The target is translation initiation factor IF-1 from Alphaproteobacteria: MAKTEPIIVTGEVIKVLPKETKFKVKLSDSEHIITAYISGKIRMHHIKIIRGDKVDVEMTPYDLNMGRITHRHK

The starting binder is a nanobody (VHH) of 120 residues: QVQLVESGGGMVQPGGSLRLSCAASGFTGGTIYMSWVRRAPGKGPEWVSVIRVDTNRKSYADSVEGRFTISRDNAKNTLYLQMNSLKPEDTALYYCARVIERGRRSSIYWGQGTQVTVSS

Folding the sequences together gives this model.
């Protein structure tokens, strides 16, 4: 069985949801808005995600409306 | 510019069949996945089926497996969804999505959807 490669997309945080663990992210190329969670890596490095941040989001082909923030761009 | 246009939706009785089409235009290189997603009234999006372009590997949500078949016509840049044994719970706006690889990152493009209504 071939491994499924993750889909990595770029977007901008447009809304921070309550408790700051979920975010609405507008994808760069499509105006599509997804819900994203922070990854353990983001949490362990104490990175705050705020509205306006550009982020990488990891998704699977089985859910194109949800993803995990894995990187915050400078 | 990438565009996706869905068609083939309509009204059908339970047990009936429909075939949806998704015509892709513009840049088509780099496509890694094509997918069908549906949104029932008052509900969030639900993944229906996906095809991995390079391997032709197909996957289906449990709720549609055995009834729906995803396929592509590479020569026409068209994705299909054959829907058989339709049920009222299949009523939804059906969207086509295309995932294009751009180096280490990807872009996702969506169509505007085609309505499927299954009612007696």
């Amino acid at each position: 069985m071939a491994k499924t490669e993750p889909i990595i997309v770029t977007g901008e945080v447009i809304k921070v949801l309550p408790k700051e663990t979920k975010f609405k992210v507008k994808l760069s190329d499509s105006e599509h808005i997804i819900t994203a969670y922070i990854s353990g890596k983001i949490r362990m490095h104490h990175i705050k995600i705020i509205r306006g941040d550009k982020v990488d989001v990891e998704m699977t082909p089985y859910d194109l409306n949800m993803g995990r923030i894995t990187h915050r761009h400078k | 510019q990438v565009q996706l246009v869905e068609s083939g939706g309509g009204m059908v009785q339970p047990g009936g069949s429909l075939r949806l089409s998704c015509a892709a235009s513009g840049f088509t290189g780099g496509t890694i996945y094509m997918s069908w997603v549906r949104r029932a009234p008052g509900k969030g999006p639900e993944w229906v089926s996906v095809i991995r372009v390079d391997t032709n590997r197909k996957s289906y949500a449990d709720s549609v497996e055995g009834r729906f078949t995803i396929s592509r016509d590479n020569a026409k840049n068209t994705l299909y969804l054959q829907m058989n044994s339709l049920k009222p719970e299949d009523t939804a706006l059906y969207y086509c999505a295309r995932v294009i690889e751009r180096g280490r990152r990807s872009s996702i493009y969506w169509g505007q959807g085609t309505q499927v209504t299954v009612s007696s």

Numbering runs sequentially along each chain and follows no antibody scheme. The site includes a target strand from Ile7 to Thr10, nearby Asp29, His32 and Asp56, and a largely nonpolar stretch containing Met59, Pro61, Tyr62 and Leu64. The binder's CDR3 loop lies along the strand, while its Tyr33, Trp47, Val50 and Trp110 meet the nonpolar stretch. Every complex here is a computed model, and every outcome a prediction rather than a measurement. Each round alters the best design so far, called the parent.

## Round 1: position 33

Changing tyrosine 33 to valine in CDR1 makes computed binding go down. Tyr33 rests against the target's Ile7 and Pro61, whereas valine reaches only Pro61. The ring's length seems necessary to span both.

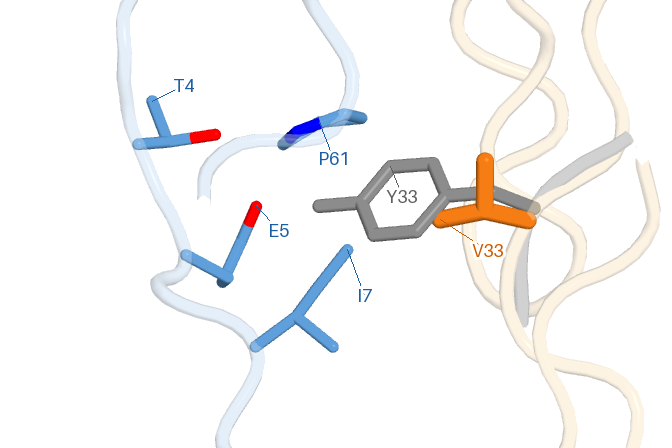
Tyrosine 33 to valine, with the old side chain gray, the new one orange, and target Thr4, Glu5, Ile7 and Pro61 blue. Throughout, dashed lines are the polar contacts of just the one model drawn; the text goes by what most predictions agree on, which may be fewer bonds.

## Round 2: positions 50 and 106

Valine 50 to glutamate, with serine 106 to methionine, is predicted to diminish binding sharply. In the parent, Val50 contacts the target's Tyr62, and Ser106 forms a backbone-to-backbone hydrogen bond with the target's Ile8. The variant cannot be placed reliably, so its contacts are unknown. A buried charge or crowding beside the strand could be responsible.

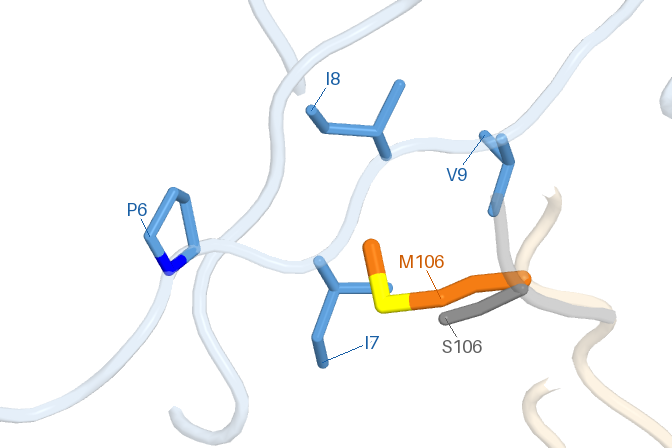
Serine 106 to methionine, overlaid on the parent's pose, with target Pro6, Ile7, Ile8 and Val9.

## Round 3: position 105

With arginine 105 to tyrosine in CDR3, computed binding goes up. Arginine contacts the target's Ile8, hydrogen-bonds to Thr10 and forms a salt bridge with Asp56. Tyrosine lies against all three plus Val9, and hydrogen-bonds to Asp56. A flat ring covering the strand apparently outweighs the lost charge pair. This variant becomes the parent.

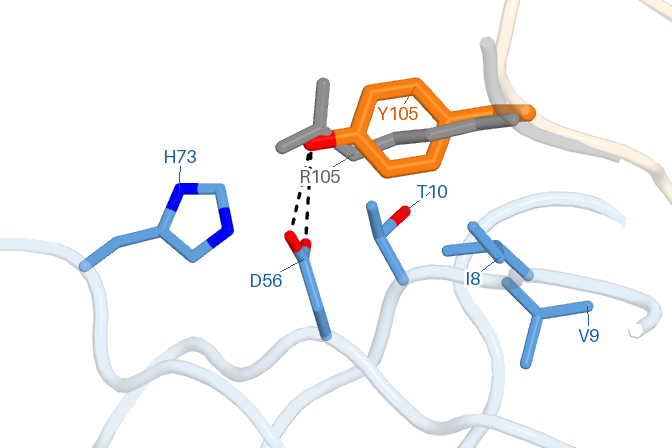
Arginine 105 to tyrosine, with target Ile8, Val9, Thr10, Asp56 and His73.

## Round 4: position 35

Serine 35 to arginine sends computed binding far down. The small serine only grazes the target's Leu64. Arginine presses against Leu64 and Pro61 and hydrogen-bonds to the Pro61 backbone, but binder Tyr33 loses target Ile7 and binder Val99 loses target Leu64. Its bulk probably disrupts the surrounding fit.

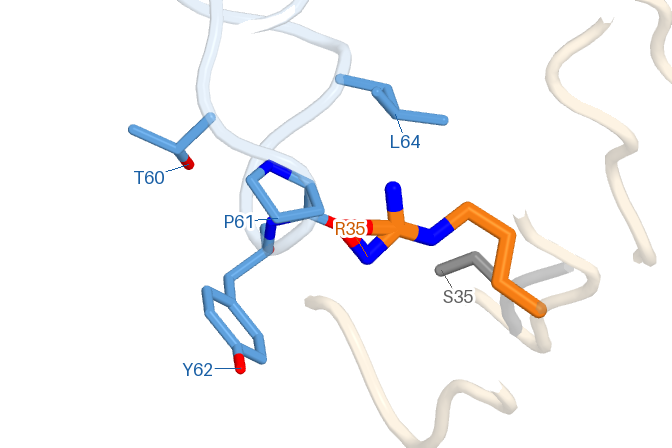
Serine 35 to arginine, with target Thr60, Pro61, Tyr62 and Leu64.

## Round 5: positions 105 and 106

Changing tyrosine 105 to arginine and serine 106 to leucine greatly diminishes predicted binding. No dependable model shows what replaces the parent's contacts along the target strand. Round 3 indicates that arginine costs something, and leucine may add crowding where the backbones pair.

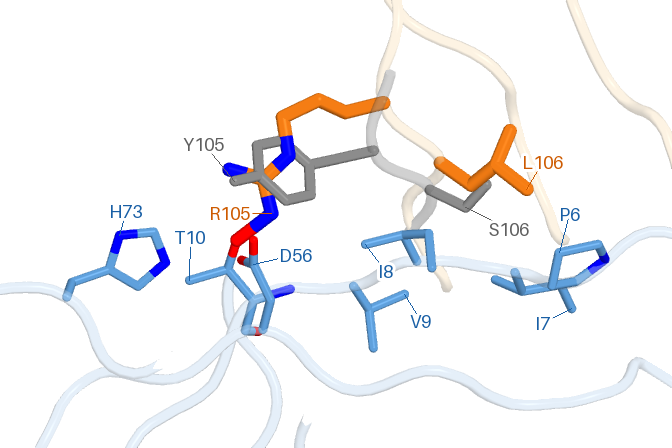
Tyrosine 105 to arginine and serine 106 to leucine, with target Pro6 through Thr10, Asp56 and His73.

## Round 6: positions 104 and 109

Arginine 104 to lysine, with tyrosine 109 to histidine, leaves computed binding about level. Lys104 forms a salt bridge with the target's Asp56, which arginine only brushes. Either residue at 109 scarcely reaches the target's Asp29, and binder Ser107 loses its hydrogen bond to that aspartate. Gain and loss may cancel, and the parent stays.

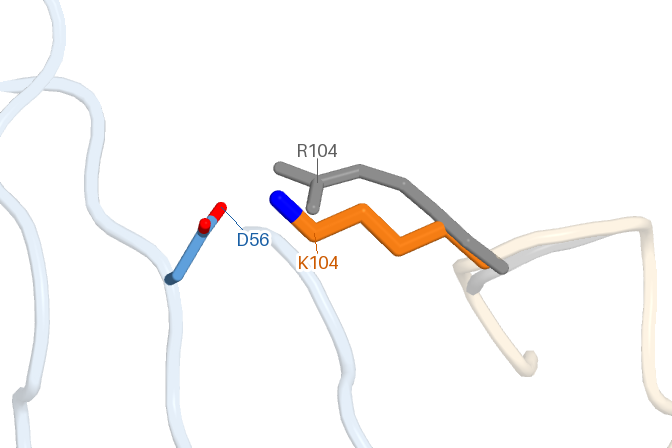
Arginine 104 to lysine, with target Asp56.

## Round 7: positions 105 and 107

Tyrosine 105 to arginine, now with serine 107 to aspartate, is predicted to diminish binding. Arg105 pairs with the target's Asp56 but gives up the ring's strand contacts. Asp107 loses serine's hydrogen bond to the target's Asp29, plausibly because like charges repel, and binder Val99 slips off target Leu64. Since arginine alone is unfavorable, the aspartate's share is uncertain.

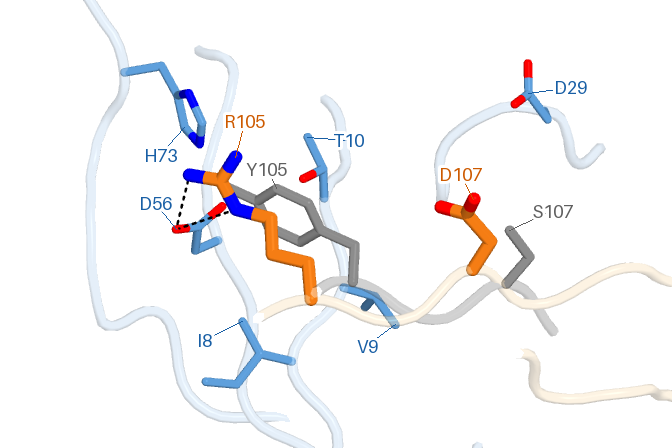
Tyrosine 105 to arginine and serine 107 to aspartate, with target Ile8, Val9, Thr10, Asp29, Asp56 and His73.

## Round 8: position 108

On changing isoleucine 108 to threonine in CDR3, computed binding goes down. Isoleucine nestles among the target's Val9, Met59 and Leu64. The smaller, more polar threonine trades these for a hydrogen bond, involving backbone, with the target's Ser30. That seems poor compensation for leaving a hydrophobic patch.

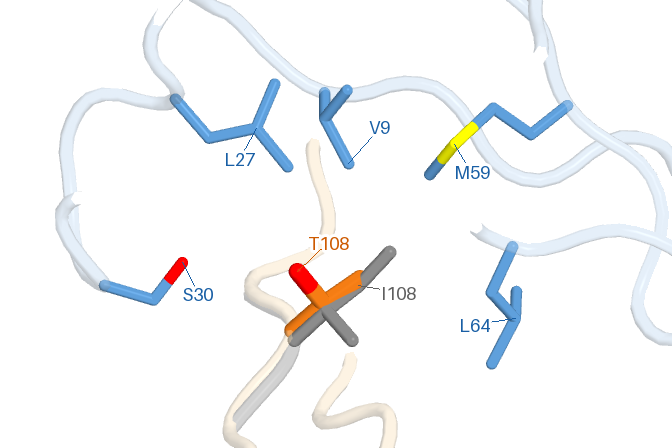
Isoleucine 108 to threonine, with target Val9, Leu27, Ser30, Met59 and Leu64.

## Round 9: positions 106 and 107

Serine 106 to threonine and serine 107 to threonine together bring a large drop in computed binding. Thr106 contacts the target's Ile7 and Val9 but loses the backbone pairing with Ile8, while Thr107 loses the hydrogen bond to the target's Asp29. Binder Tyr105 also parts from target Ile8 and Asp56, suggesting that the added methyl groups displace the loop.

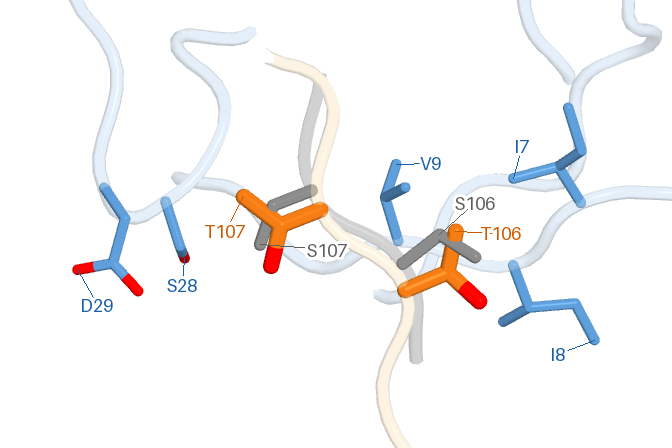
Serines 106 and 107 to threonine, with target Ile7, Ile8, Val9, Ser28 and Asp29.

## Round 10: position 31

After threonine 31 to valine in CDR1, computed binding is essentially unchanged. Neither side chain makes lasting contact with the target, which probably explains the tolerance. Binder Tyr33 gains a hydrogen bond to target Thr4 without evident benefit, and the change is not kept.

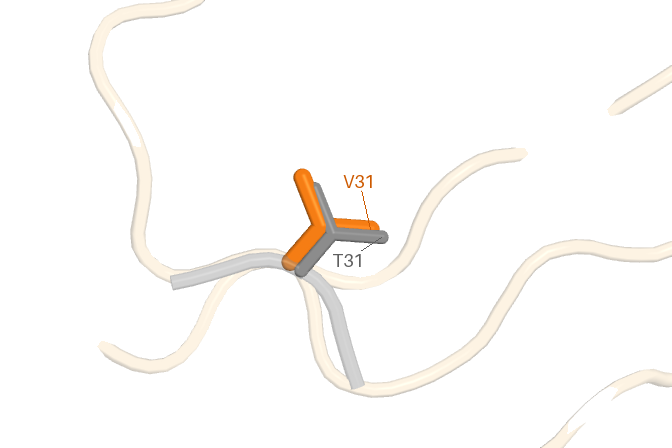
Threonine 31 to valine, with no target residue near enough to draw.

## Round 11: positions 57 and 108

Arginine 57 to valine, with isoleucine 108 to glutamine, takes computed binding down. Neither residue at 57 engages the target steadily. Gln108 keeps the target's Met59 and Leu64 but exchanges Val9 for Leu27. A polar amide in this greasy patch is the likelier cause, although the changes are not separated.

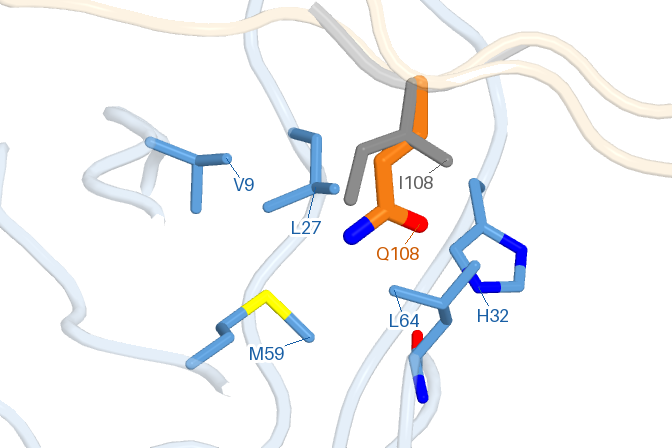
Isoleucine 108 to glutamine, with target Val9, Leu27, His32, Met59 and Leu64.

## Round 12: positions 50 and 52

In CDR2, valine 50 to tyrosine and arginine 52 to tyrosine are predicted to diminish binding. Tyr50 retains the target's Tyr62, adds a hydrogen bond to it and reaches Pro61. Tyr52 leans on the target's Thr4, which arginine only skims, and hydrogen-bonds to the Lys3 backbone. Elsewhere, target Ile7 gains binder Ser106 and Ile108 but loses Tyr33. These mostly added contacts do not readily explain the decline.

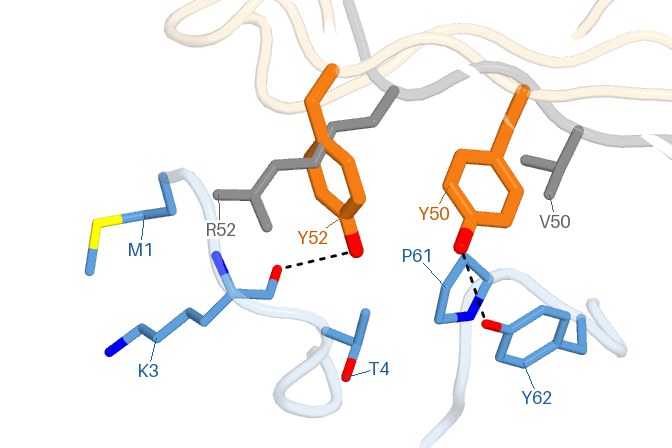
Valine 50 to tyrosine and arginine 52 to tyrosine, with target Met1, Lys3, Thr4, Pro61 and Tyr62.

## Round 13: position 108

With isoleucine 108 to glutamate, computed binding falls steeply. The modeled complex is too uncertain to show new contacts. Burying a charge among the target's Val9, Met59 and Leu64 would be costly, which fits the milder losses in the variants with uncharged threonine or glutamine.

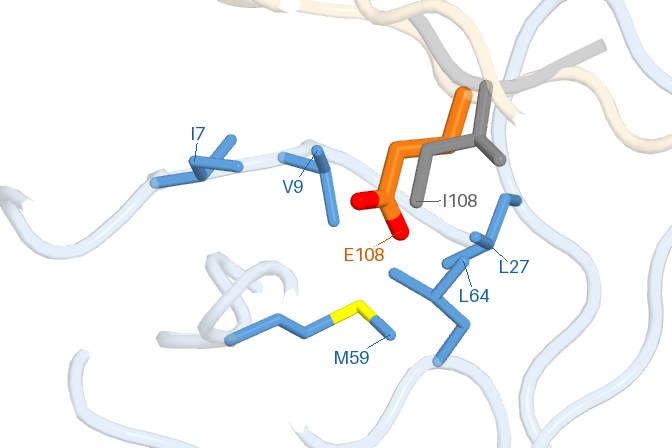
Isoleucine 108 to glutamate, with target Ile7, Val9, Leu27, Met59 and Leu64.

## Round 14: position 106

Serine 106 to threonine alone is predicted to diminish binding. Threonine touches the target's Ile7 and hydrogen-bonds to the Ile8 backbone, but the backbone-to-backbone bond is gone, and binder Ile108 loses target Val9. Even one extra methyl group seems to disturb the pairing. The larger drop in round 9 suggests that Thr107 adds its own cost there.

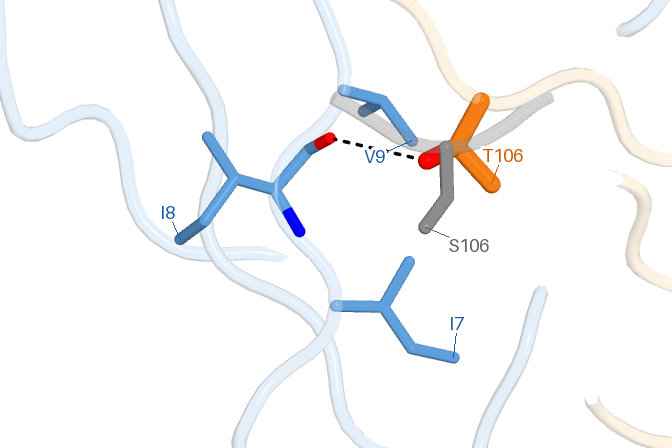
Serine 106 to threonine, with target Ile7, Ile8 and Val9.

## Round 15: positions 57 and 101

Arginine 57 to glutamate, with glutamate 101 to arginine, is predicted to boost binding. Neither original residue holds a stable target contact. In CDR3, Arg101 now forms a salt bridge with the target's Glu5, while in CDR2 Glu57 just grazes the target's Met1. The new charge pair is a plausible cause, but neither change is tested alone. Both pass into the parent.

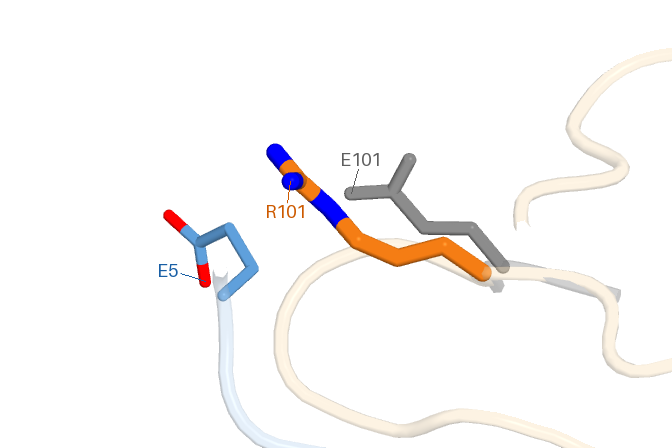
Glutamate 101 to arginine, with target Glu5.

## Round 16: position 59

Changing serine 59 to valine in CDR2 makes computed binding go up. Serine already contacts the target's Tyr62, and valine keeps that contact while adding Met1. A nonpolar side chain probably suits the ring and the methionine better than a hydroxyl does. The change is kept.

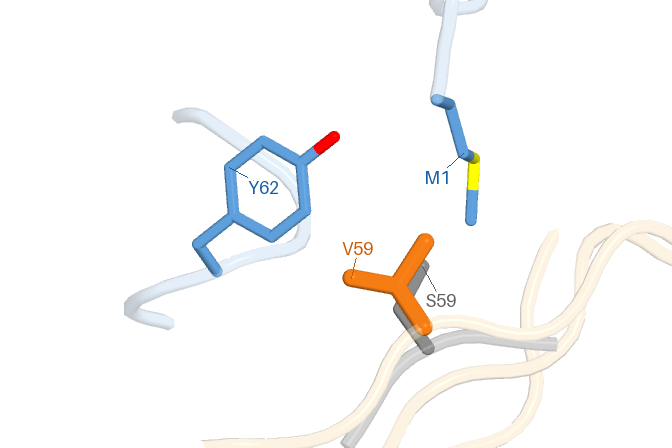
Serine 59 to valine, with target Met1 and Tyr62.

## The best design and its lessons

The top-ranked variant carries Glu57, Val59, Arg101 and Tyr105: QVQLVESGGGMVQPGGSLRLSCAASGFTGGTIYMSWVRRAPGKGPEWVSVIRVDTNEKVYADSVEGRFTISRDNAKNTLYLQMNSLKPEDTALYYCARVIRRGRYSSIYWGQGTQVTVSS

Its predicted binding is far better than the start's, and its modeled interface is moderately confident.

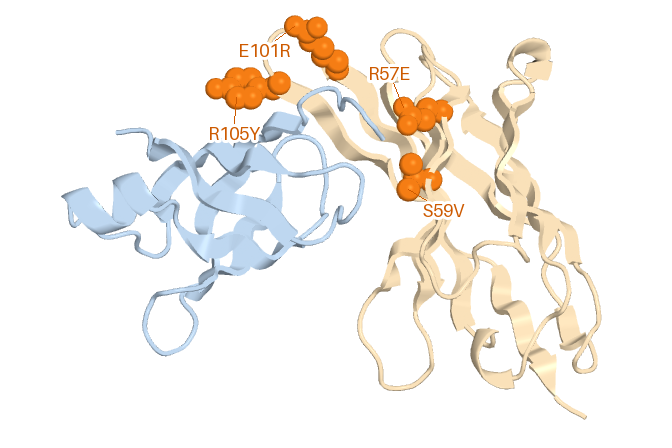
The whole final complex, with the target pale blue, the binder pale orange and side chains that differ from the start as orange spheres.

The predictions favor a CDR3 fitted closely to the target strand. That means tyrosine at 105 to cover the target's Ile8 through Thr10, a small serine at 106 to allow backbone pairing, and serine at 107 to bond with the target's Asp29. Position 108 needs a hydrophobic side chain such as isoleucine against the target's Val9, Met59 and Leu64.

Around this core, the favored binder keeps Tyr33 across target Ile7 and Pro61, Trp47 and Val50 on target Tyr62, and Val99 and Trp110 on target Leu64. It also engages the target's N-terminus, with nonpolar Val59 beside Met1, Glu57 bonded to the Ala2 backbone, and positive Arg52 and Arg101 paired with Glu5.

The predictions disfavor polar or charged residues at 108, enlarging 106, a bulky arginine at 35 and shrinking 33 to valine. They also caution against new contacts that come at the expense of the existing nonpolar fit.